Mutations in a nanobody designed against a bacterial DNA repair methyltransferase

The target is a bacterial methylated-DNA--protein-cysteine methyltransferase, or possibly one domain of it. The site covers its N-terminal helix, the end of a second helix, nearby loops and the C-terminal tail.

Target sequence: MNSDWLAICATVEAIPRGRVASYGQVAELAGLPGRARLVGRVLSHLPPGSEVPWQRVVNARGEISLPDDAGARQRRLLEREGVSFSASGKIDMRRFGVLA

Starting nanobody: EVQLLESGGGLVQAGDSLRLSCAASGRTFSIQVFGWFRQAPGKEREFVAAIFLKSDSTYYADSVKGRFTISRDNAKNTVYLQMNSLKPEDTAIYYCAAVGVDRDSGGQLRKPKFYWGQGTQVTVSS

Structure prediction before any mutation:
């Protein structure tokens, strides 16, 4: 855990309720361009009960990349925030993305 | 800008306690996280503890869990590191850090800005 971890978590915490960002967008915003895999690793190692809003981070196609129960939980959290999914399970990143 | 001022470092014996303070001043509105880092001679700077101001969630390096406690006062511009059961391995320069995240006029997130203190020496002798 280092300053990159803090930058990523602070960036994710700043994503507004009802908005999403891709792993690559979070990496770029955190000053770590090209480090999308690091973003995923940081978010997957959050301690239990963390209030960092990891649910607001999706892949570049607007899809949840987490499998099974974790993916279903992420979707429920986002729907509770007002984010909608298409029939194919995609979020319209032009509507819900944190960057235009 | 934000300025960070650490205090409370010193020379102590193994098993002692010490409390570090970090006061933030300047344009502190965008600060979302305070942290403590440390650097021992010949080593890379390592994470010690962080507190997220919105949730009051705290995080610790494994090497200090159960011994160190990060906290802040109600003013929200001062953060503390209570260090108990100190060991010689805790000898380092301790740096306060703050991370700010702002928005531009269009509401888009800006890159996080890190602010660092000058550091305070903690020396633990056996």
């Amino acid at each position: 855990m280092n300053s990159d971890w803090l930058a990523i978590c602070a960036t994710v915490e700043a994503i507004p309720r009802g908005r999403v960002a891709s792993y690559g967008q979070v990496a770029e915003l955190a000053g770590l361009p090209g480090r999308a895999r690091l973003v995923g690793r940081v978010l997957s190692h959050l301690p239990p009960g963390s209030e960092v809003p990891w649910q607001r981070v999706v892949n570049a196609r607007g899809e949840i990349s987490l499998p099974d129960d974790a993916g279903a939980r992420q979707r429920r959290l986002l729907e509770r925030e007002g984010v909608s999914f298409s029939a194919s399970g995609k979020i319209d990143m032009r509507r819900f993305g944190v960057l235009a | 800008e934000v300025q960070l001022l650490e205090s409370g470092g010193g020379l102590v014996q193994a098993g002692d306690s010490l409390r570090l303070s970090c006061a933030a001043s300047g344009r502190t509105f965008s600060i979302q996280v305070f942290g403590w880092f440390r650097q021992a001679p010949g080593k890379e700077r390592e994470f010690v503890a962080a507190i997220f101001l919105k949730s009051d969630s705290t995080y610790y390096a494994d090497s200090v869990k159960g011994r160190f406690t990060i906290s802040r006062d109600n003013a929200k511009n001062t953060v503390y590191l209570q260090m108990n059961s100190l060991k010689p391995e805790d000898t380092a320069i301790y740096y306060c850090a703050a991370v700010g995240v702002d928005r531009d006029s269009g509401g888009q997130l800006r890159k996080p800005k890190f602010y660092w203190g000058q550091g305070t020496q903690v020396t633990v002798s056996s």

All structures and binding effects described here are predictions, and none has been measured. Residues are numbered sequentially along each chain, without an antibody numbering scheme. Mutations are always in the nanobody, and each mutant is built on and compared with the running best, initially the starting design.

The mutant F52Y+Y59R+R103M+R110Y is predicted to bind worse. In the starting CDR2, Phe52 rests on target Trp5, Leu6, Cys9 and Glu13, while Tyr59 lies against target Trp5 and Pro47 and hydrogen-bonds to Ser50. The mutant cannot be placed reliably on the target, so the fate of these contacts is unknown.

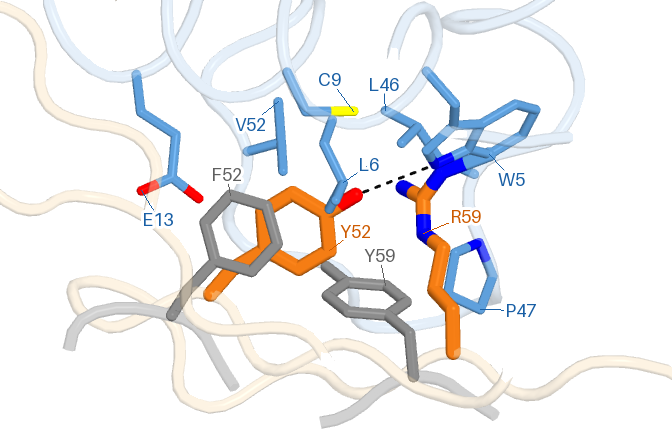
Y59R and F52Y near target Trp5, Glu13 and Pro47, with old side chains gray, new ones orange and target residues blue. Each close-up shows one of several predicted models, with close polar atoms joined by dashes; the description keeps to bonds found in a majority of the models.

F52H+Y59W+V99Y+R110G scores far below the starting design. Binder Val99 originally sits against Leu6 and Ala10 of the target helix, where a tyrosine may be too bulky. This is conjecture, since four residues change and the mutant's binding geometry is uncertain.

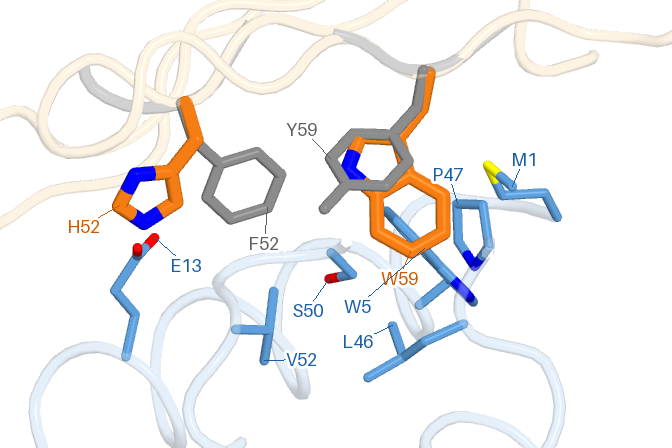
Y59W and F52H, laid onto the earlier design's pose, near target Trp5, Glu13 and Pro47.

A50H+F52G+L109I+K111R is expected to hurt binding. Glycine removes the ring at binder position 52, and isoleucine reshapes a side chain that fits among target Ala14, Ile15, Leu29 and Val98. No dependable model of the complex emerges to show which matters, and the starting design remains the running best.

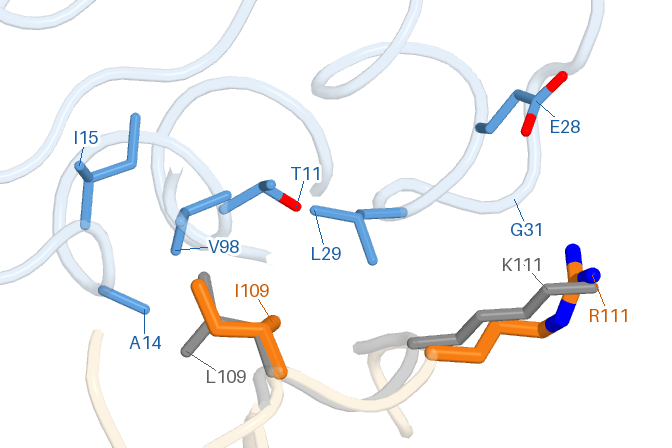
L109I and K111R with target Ala14, Ile15, Leu29 and Val98.

K54R+P112A is predicted to strengthen binding greatly and becomes the running best. Binder Arg54 lies against target Glu13, which the lysine only grazed. Binder Ala112 trades proline's contact with target Ala30 for a backbone hydrogen bond with Leu29. Unlike proline, alanine has an amide hydrogen and a freer backbone, which may permit this bond, although either mutation could supply the gain.

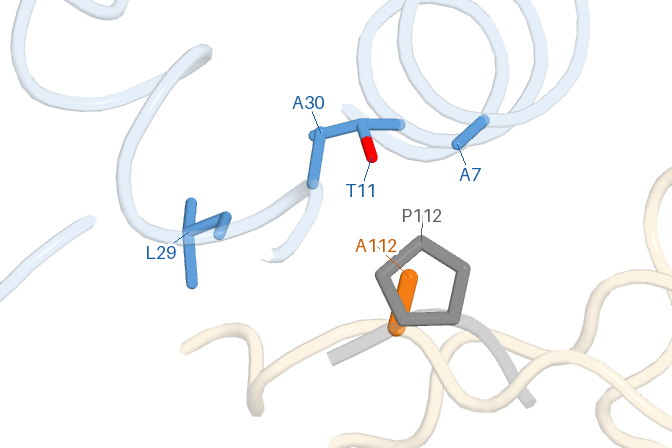
P112A beside target Leu29 and Ala30.

With R54D+S57H+K111Y, predicted binding is much weaker. Binder Asp54 puts a negative charge close to target Glu13, while binder positions 57 and 111 make only marginal contact before and after. Repulsion between the two carboxylates is the likeliest explanation.

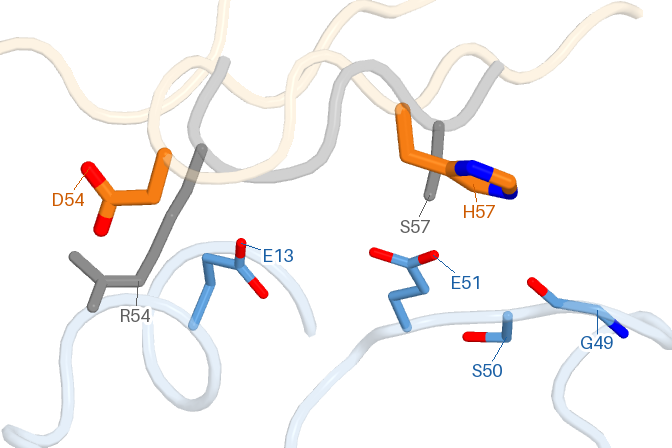
R54D and S57H with target Glu13, Gly49 and Glu51.

S57R+Y59W+L109F+F114M scores below the running best. Binder Arg57 gains salt bridges to target Glu13 and Glu51, but the other mutations give up contacts. Y59W loses target Trp5 and the hydrogen bond to Ser50, L109F loses target Ile15 and Val98, and F114M loses target Leu6 and Ala7. These mostly hydrophobic losses may outweigh the new charge pairs.

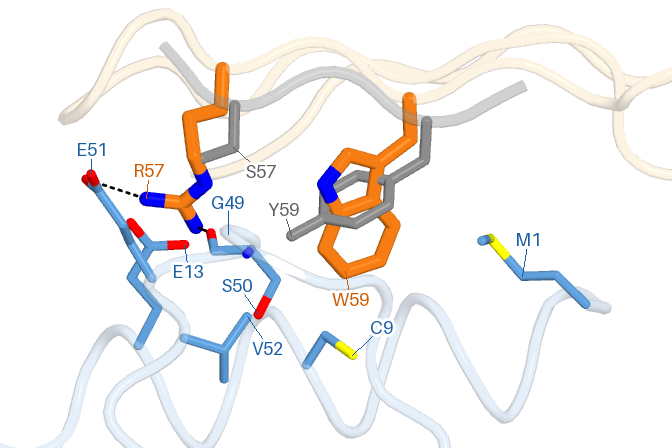
Y59W and S57R near target Met1, Glu13, Ser50 and Glu51.

S55Y+R110Y+K111N leaves predicted binding about the same. Binder Tyr55 touches target Glu51 as the serine did, and binder residues 110 and 111 still only skim the surface around target Leu29. The added rings find no new partners, and the mutations are not kept.

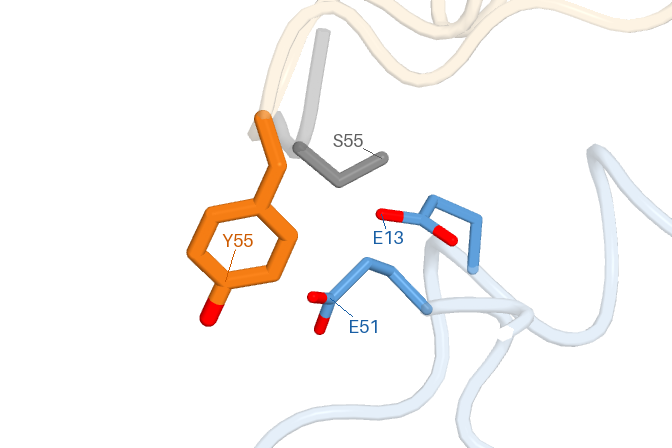
S55Y beside target Glu13 and Glu51.

F52M+S57G scores about level with the running best and is set aside. Binder Met52 retains target Trp5, Cys9 and Glu13 and exchanges Leu6 for Val52, suggesting that a flexible nonpolar chain can stand in for the ring. Binder Ser57 has little contact to lose.

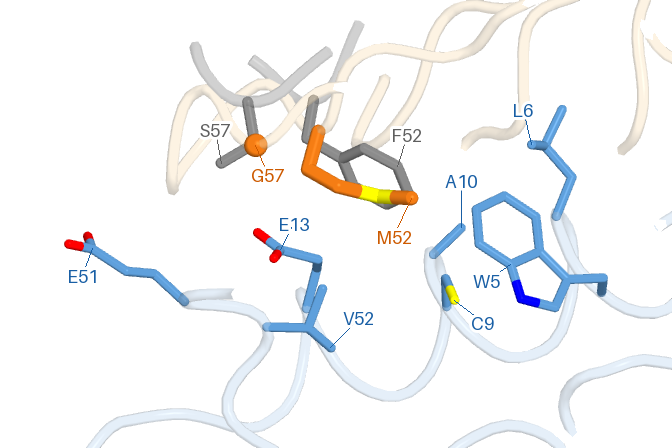
F52M and S57G with target Trp5, Cys9, Glu13 and Glu51.

F52I+R103V+D104S is predicted to bind better and is carried forward. Binder Ile52 touches only target Glu13, but binder Arg54 now forms a salt bridge with that glutamate and a hydrogen bond to the backbone of target Glu51. The smaller residue at 52 may let the arginine settle, though its effect is not isolated. Framework Phe47 also gains contact with target Leu6. In CDR3, Val103 rests on target Ala14 in place of arginine's hydrogen bond there, and position 104 stays out of steady contact.

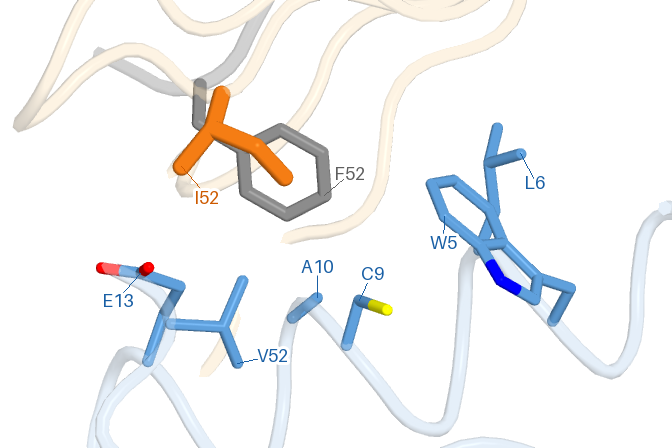
F52I near target Trp5, Leu6, Cys9 and Glu13.

Q108Y+L109V makes no appreciable difference to predicted binding and is not retained. Binder Tyr108 lies on target Leu99 and Ala100, as the glutamine did. The shorter binder Val109 keeps target Leu29 and Val98 but no longer reaches Ala14 or Ile15, a loss that is either tolerated or offset by the tyrosine.

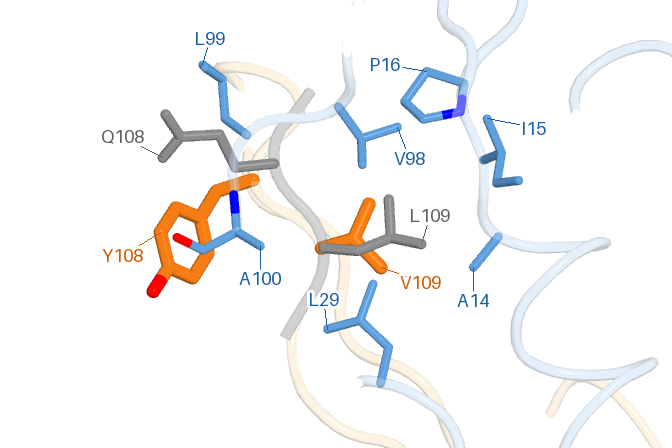
L109V and Q108Y with target Leu29, Val98, Leu99 and Ala100.

V33Q+Q108F+L109I is expected to hurt binding severely. In the running best, binder Val33 meets target Leu6 and Ala10, a nonpolar surface that would probably suit a longer, polar glutamine poorly. The mutant's placement is too uncertain to separate this from the two CDR3 changes.

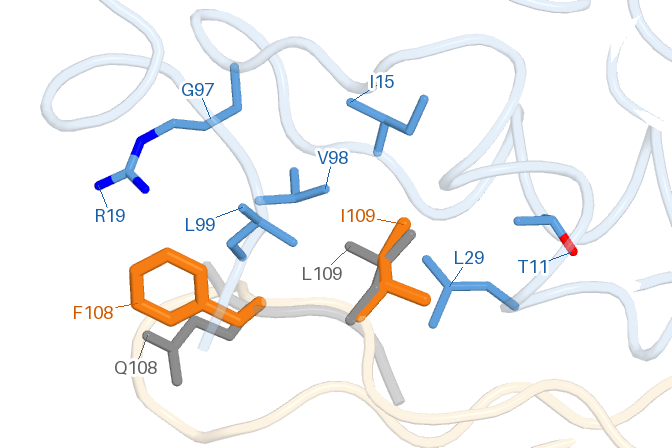
L109I and Q108F near target Ile15, Leu29, Val98 and Leu99.

I52F+Y59E is predicted to weaken binding. The restored binder Phe52 reaches target Trp5, Cys9 and Val52, but binder Arg54 loses its salt bridge to target Glu13 and its hydrogen bond to Glu51. This fits the idea that the ring hinders the arginine. Y59E may also contribute, since it drops target Met1 and sets a charge against nonpolar Trp5 and Pro47.

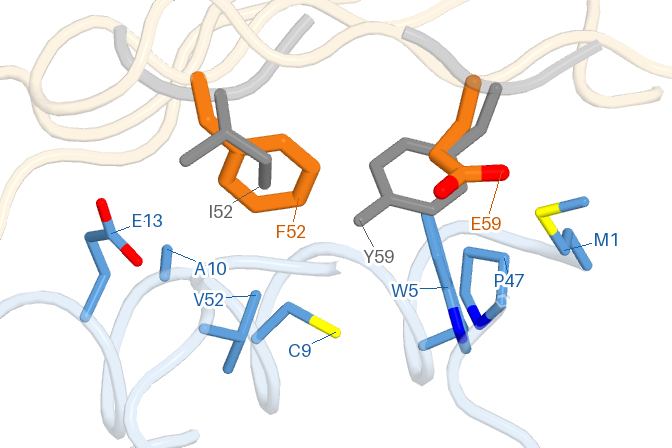
Y59E and I52F with target Met1, Trp5, Cys9 and Pro47.

For Q32K+K111P, the prediction is essentially unchanged, and the running best stands. Binder Lys32 touches target Ala10 and Ala14 just as glutamine did. Binder Pro111 loosens a contact with target Leu29 at no evident cost.

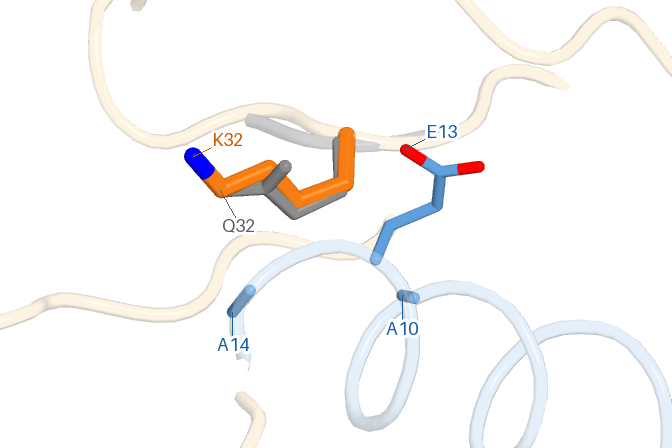
Q32K beside target Ala10, Glu13 and Ala14.

R54K+L109F+R110T scores far below the running best. Binder Lys54 hydrogen-bonds to the backbone of target Glu13 but lacks arginine's salt bridge and its link to target Glu51, so positive charge alone seems insufficient. Binder Phe109 keeps leucine's nonpolar partners, yet its backbone hydrogen bond shifts from target Val98 to Leu99, and binder Gly106 loses its bond to target Arg19. The same backbone changes accompany the neutral Q108Y+L109V, which points toward the lysine or the ring's bulk as the cause. Binder Thr110 remains peripheral.

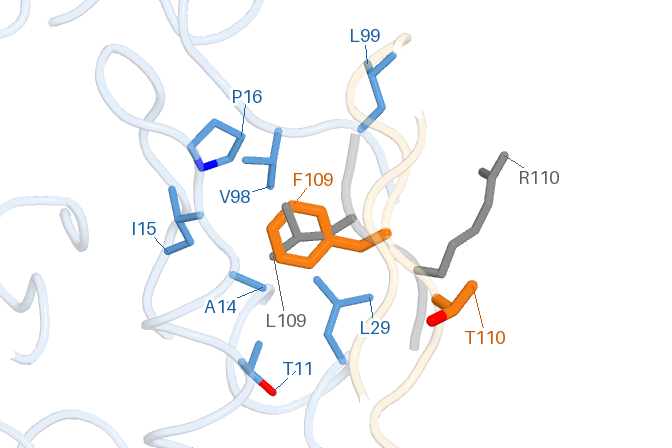
L109F and R110T with target Ile15, Pro16, Leu29 and Val98.

S57E+Q108Y+K111P+A112R is expected to help binding and becomes the running best. Binder Glu57 hydrogen-bonds to target Ser50 and the backbone of Glu51, where serine had no lasting contact. Binder Arg112 keeps the backbone bond with target Leu29, lies against Ala30 and bonds to its backbone, while binder Tyr108 adds target Val98. Because Q108Y and K111P each appear earlier in neutral mutants, the longer reach at 57 and 112 is the more plausible source of the gain.

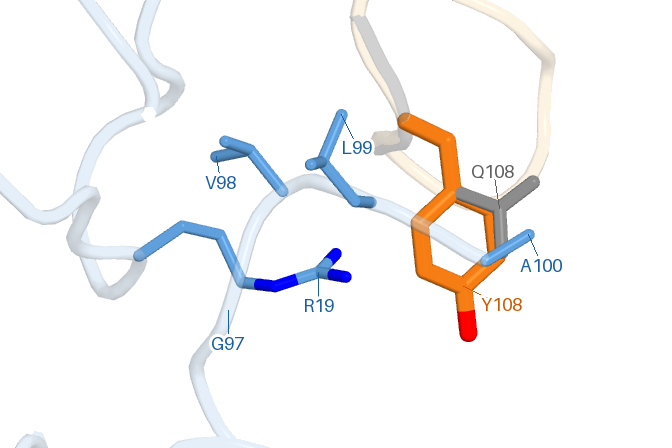
Q108Y beside target Val98, Leu99 and Ala100.

R112Q+F114L is predicted to bind worse. Binder Gln112 preserves both hydrogen bonds, whereas binder Leu114 hardly reaches target Ser3 and loses Leu6, suggesting that the larger ring is needed to span that gap. CDR3 also loses its bond to target Arg19 and some contact with Val98, so the cause is not settled.

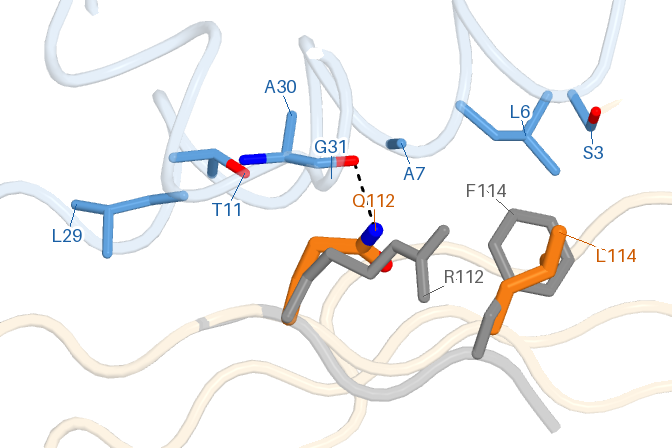
R112Q and F114L with target Ser3, Leu6, Leu29 and Ala30.

E57Q+Y59I+G106W+L109S is predicted to weaken binding sharply. Binder Ser109 leaves the hydrophobic patch of target Ala14, Ile15, Leu29 and Val98. Binder Trp106 occupies it instead, and binder Tyr108 loses its hold on the target's tail, so the tryptophan appears to be a poor substitute. In CDR2, Gln57 keeps glutamate's contacts, but Ile59 gives up target Trp5 and Pro47, a probable further cost.

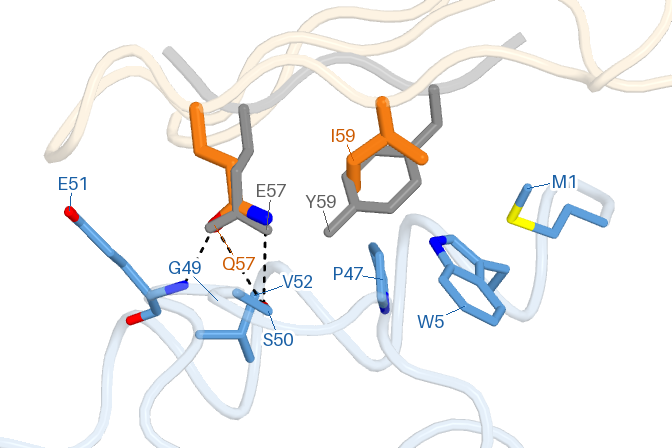
E57Q and Y59I near target Met1, Trp5, Pro47 and Ser50.

The overall best design carries F52I+K54R+S57E+R103V+D104S+Q108Y+K111P+P112R relative to the start. It is predicted to bind far better than the starting nanobody, and its interface is modelled with confidence.

Final sequence: EVQLLESGGGLVQAGDSLRLSCAASGRTFSIQVFGWFRQAPGKEREFVAAIILRSDETYYADSVKGRFTISRDNAKNTVYLQMNSLKPEDTAIYYCAAVGVDVSSGGYLRPRKFYWGQGTQVTVSS

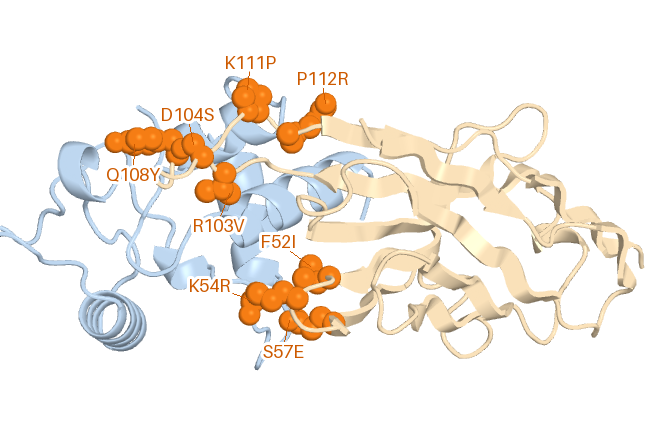
The whole final complex, with the target pale blue, the binder pale orange and side chains that differ from the start as orange spheres.

The predictions favor a nonpolar binder face over the target's N-terminal helix. Binder Val33, Phe37, Phe47, Ala50, Val99 and Phe114 surround target Leu6, and binder Val101 and Val103 continue along to target Ala14. On either side, binder Tyr59 covers target Met1, Trp5 and Pro47, and binder Leu109 fills the patch by target Ile15, Leu29 and Val98. Every mutant that replaces Tyr59 or Phe114 scores lower, and valine is the only tested substitute at 109 found in a mutant that holds level.

Around this core, the favored polar contacts come from binder Arg54, which in the final model pairs with target Glu13 and Glu51, with a compact isoleucine nearby at binder position 52. A long hydrogen-bonding side chain suits position 57, and position 112 does best with a non-proline residue, arginine in the best design, that bonds to the target backbone at Leu29 and Ala30. Binder positions 32, 55, 110 and 111 appear tolerant.

The predictions disfavor an acid at binder position 54, a charge at 59, a smaller side chain at 114, polar or bulky residues at 33 and 99, and serine, isoleucine or phenylalanine at 109. Since every mutant combines several mutations, each of these preferences is an inference.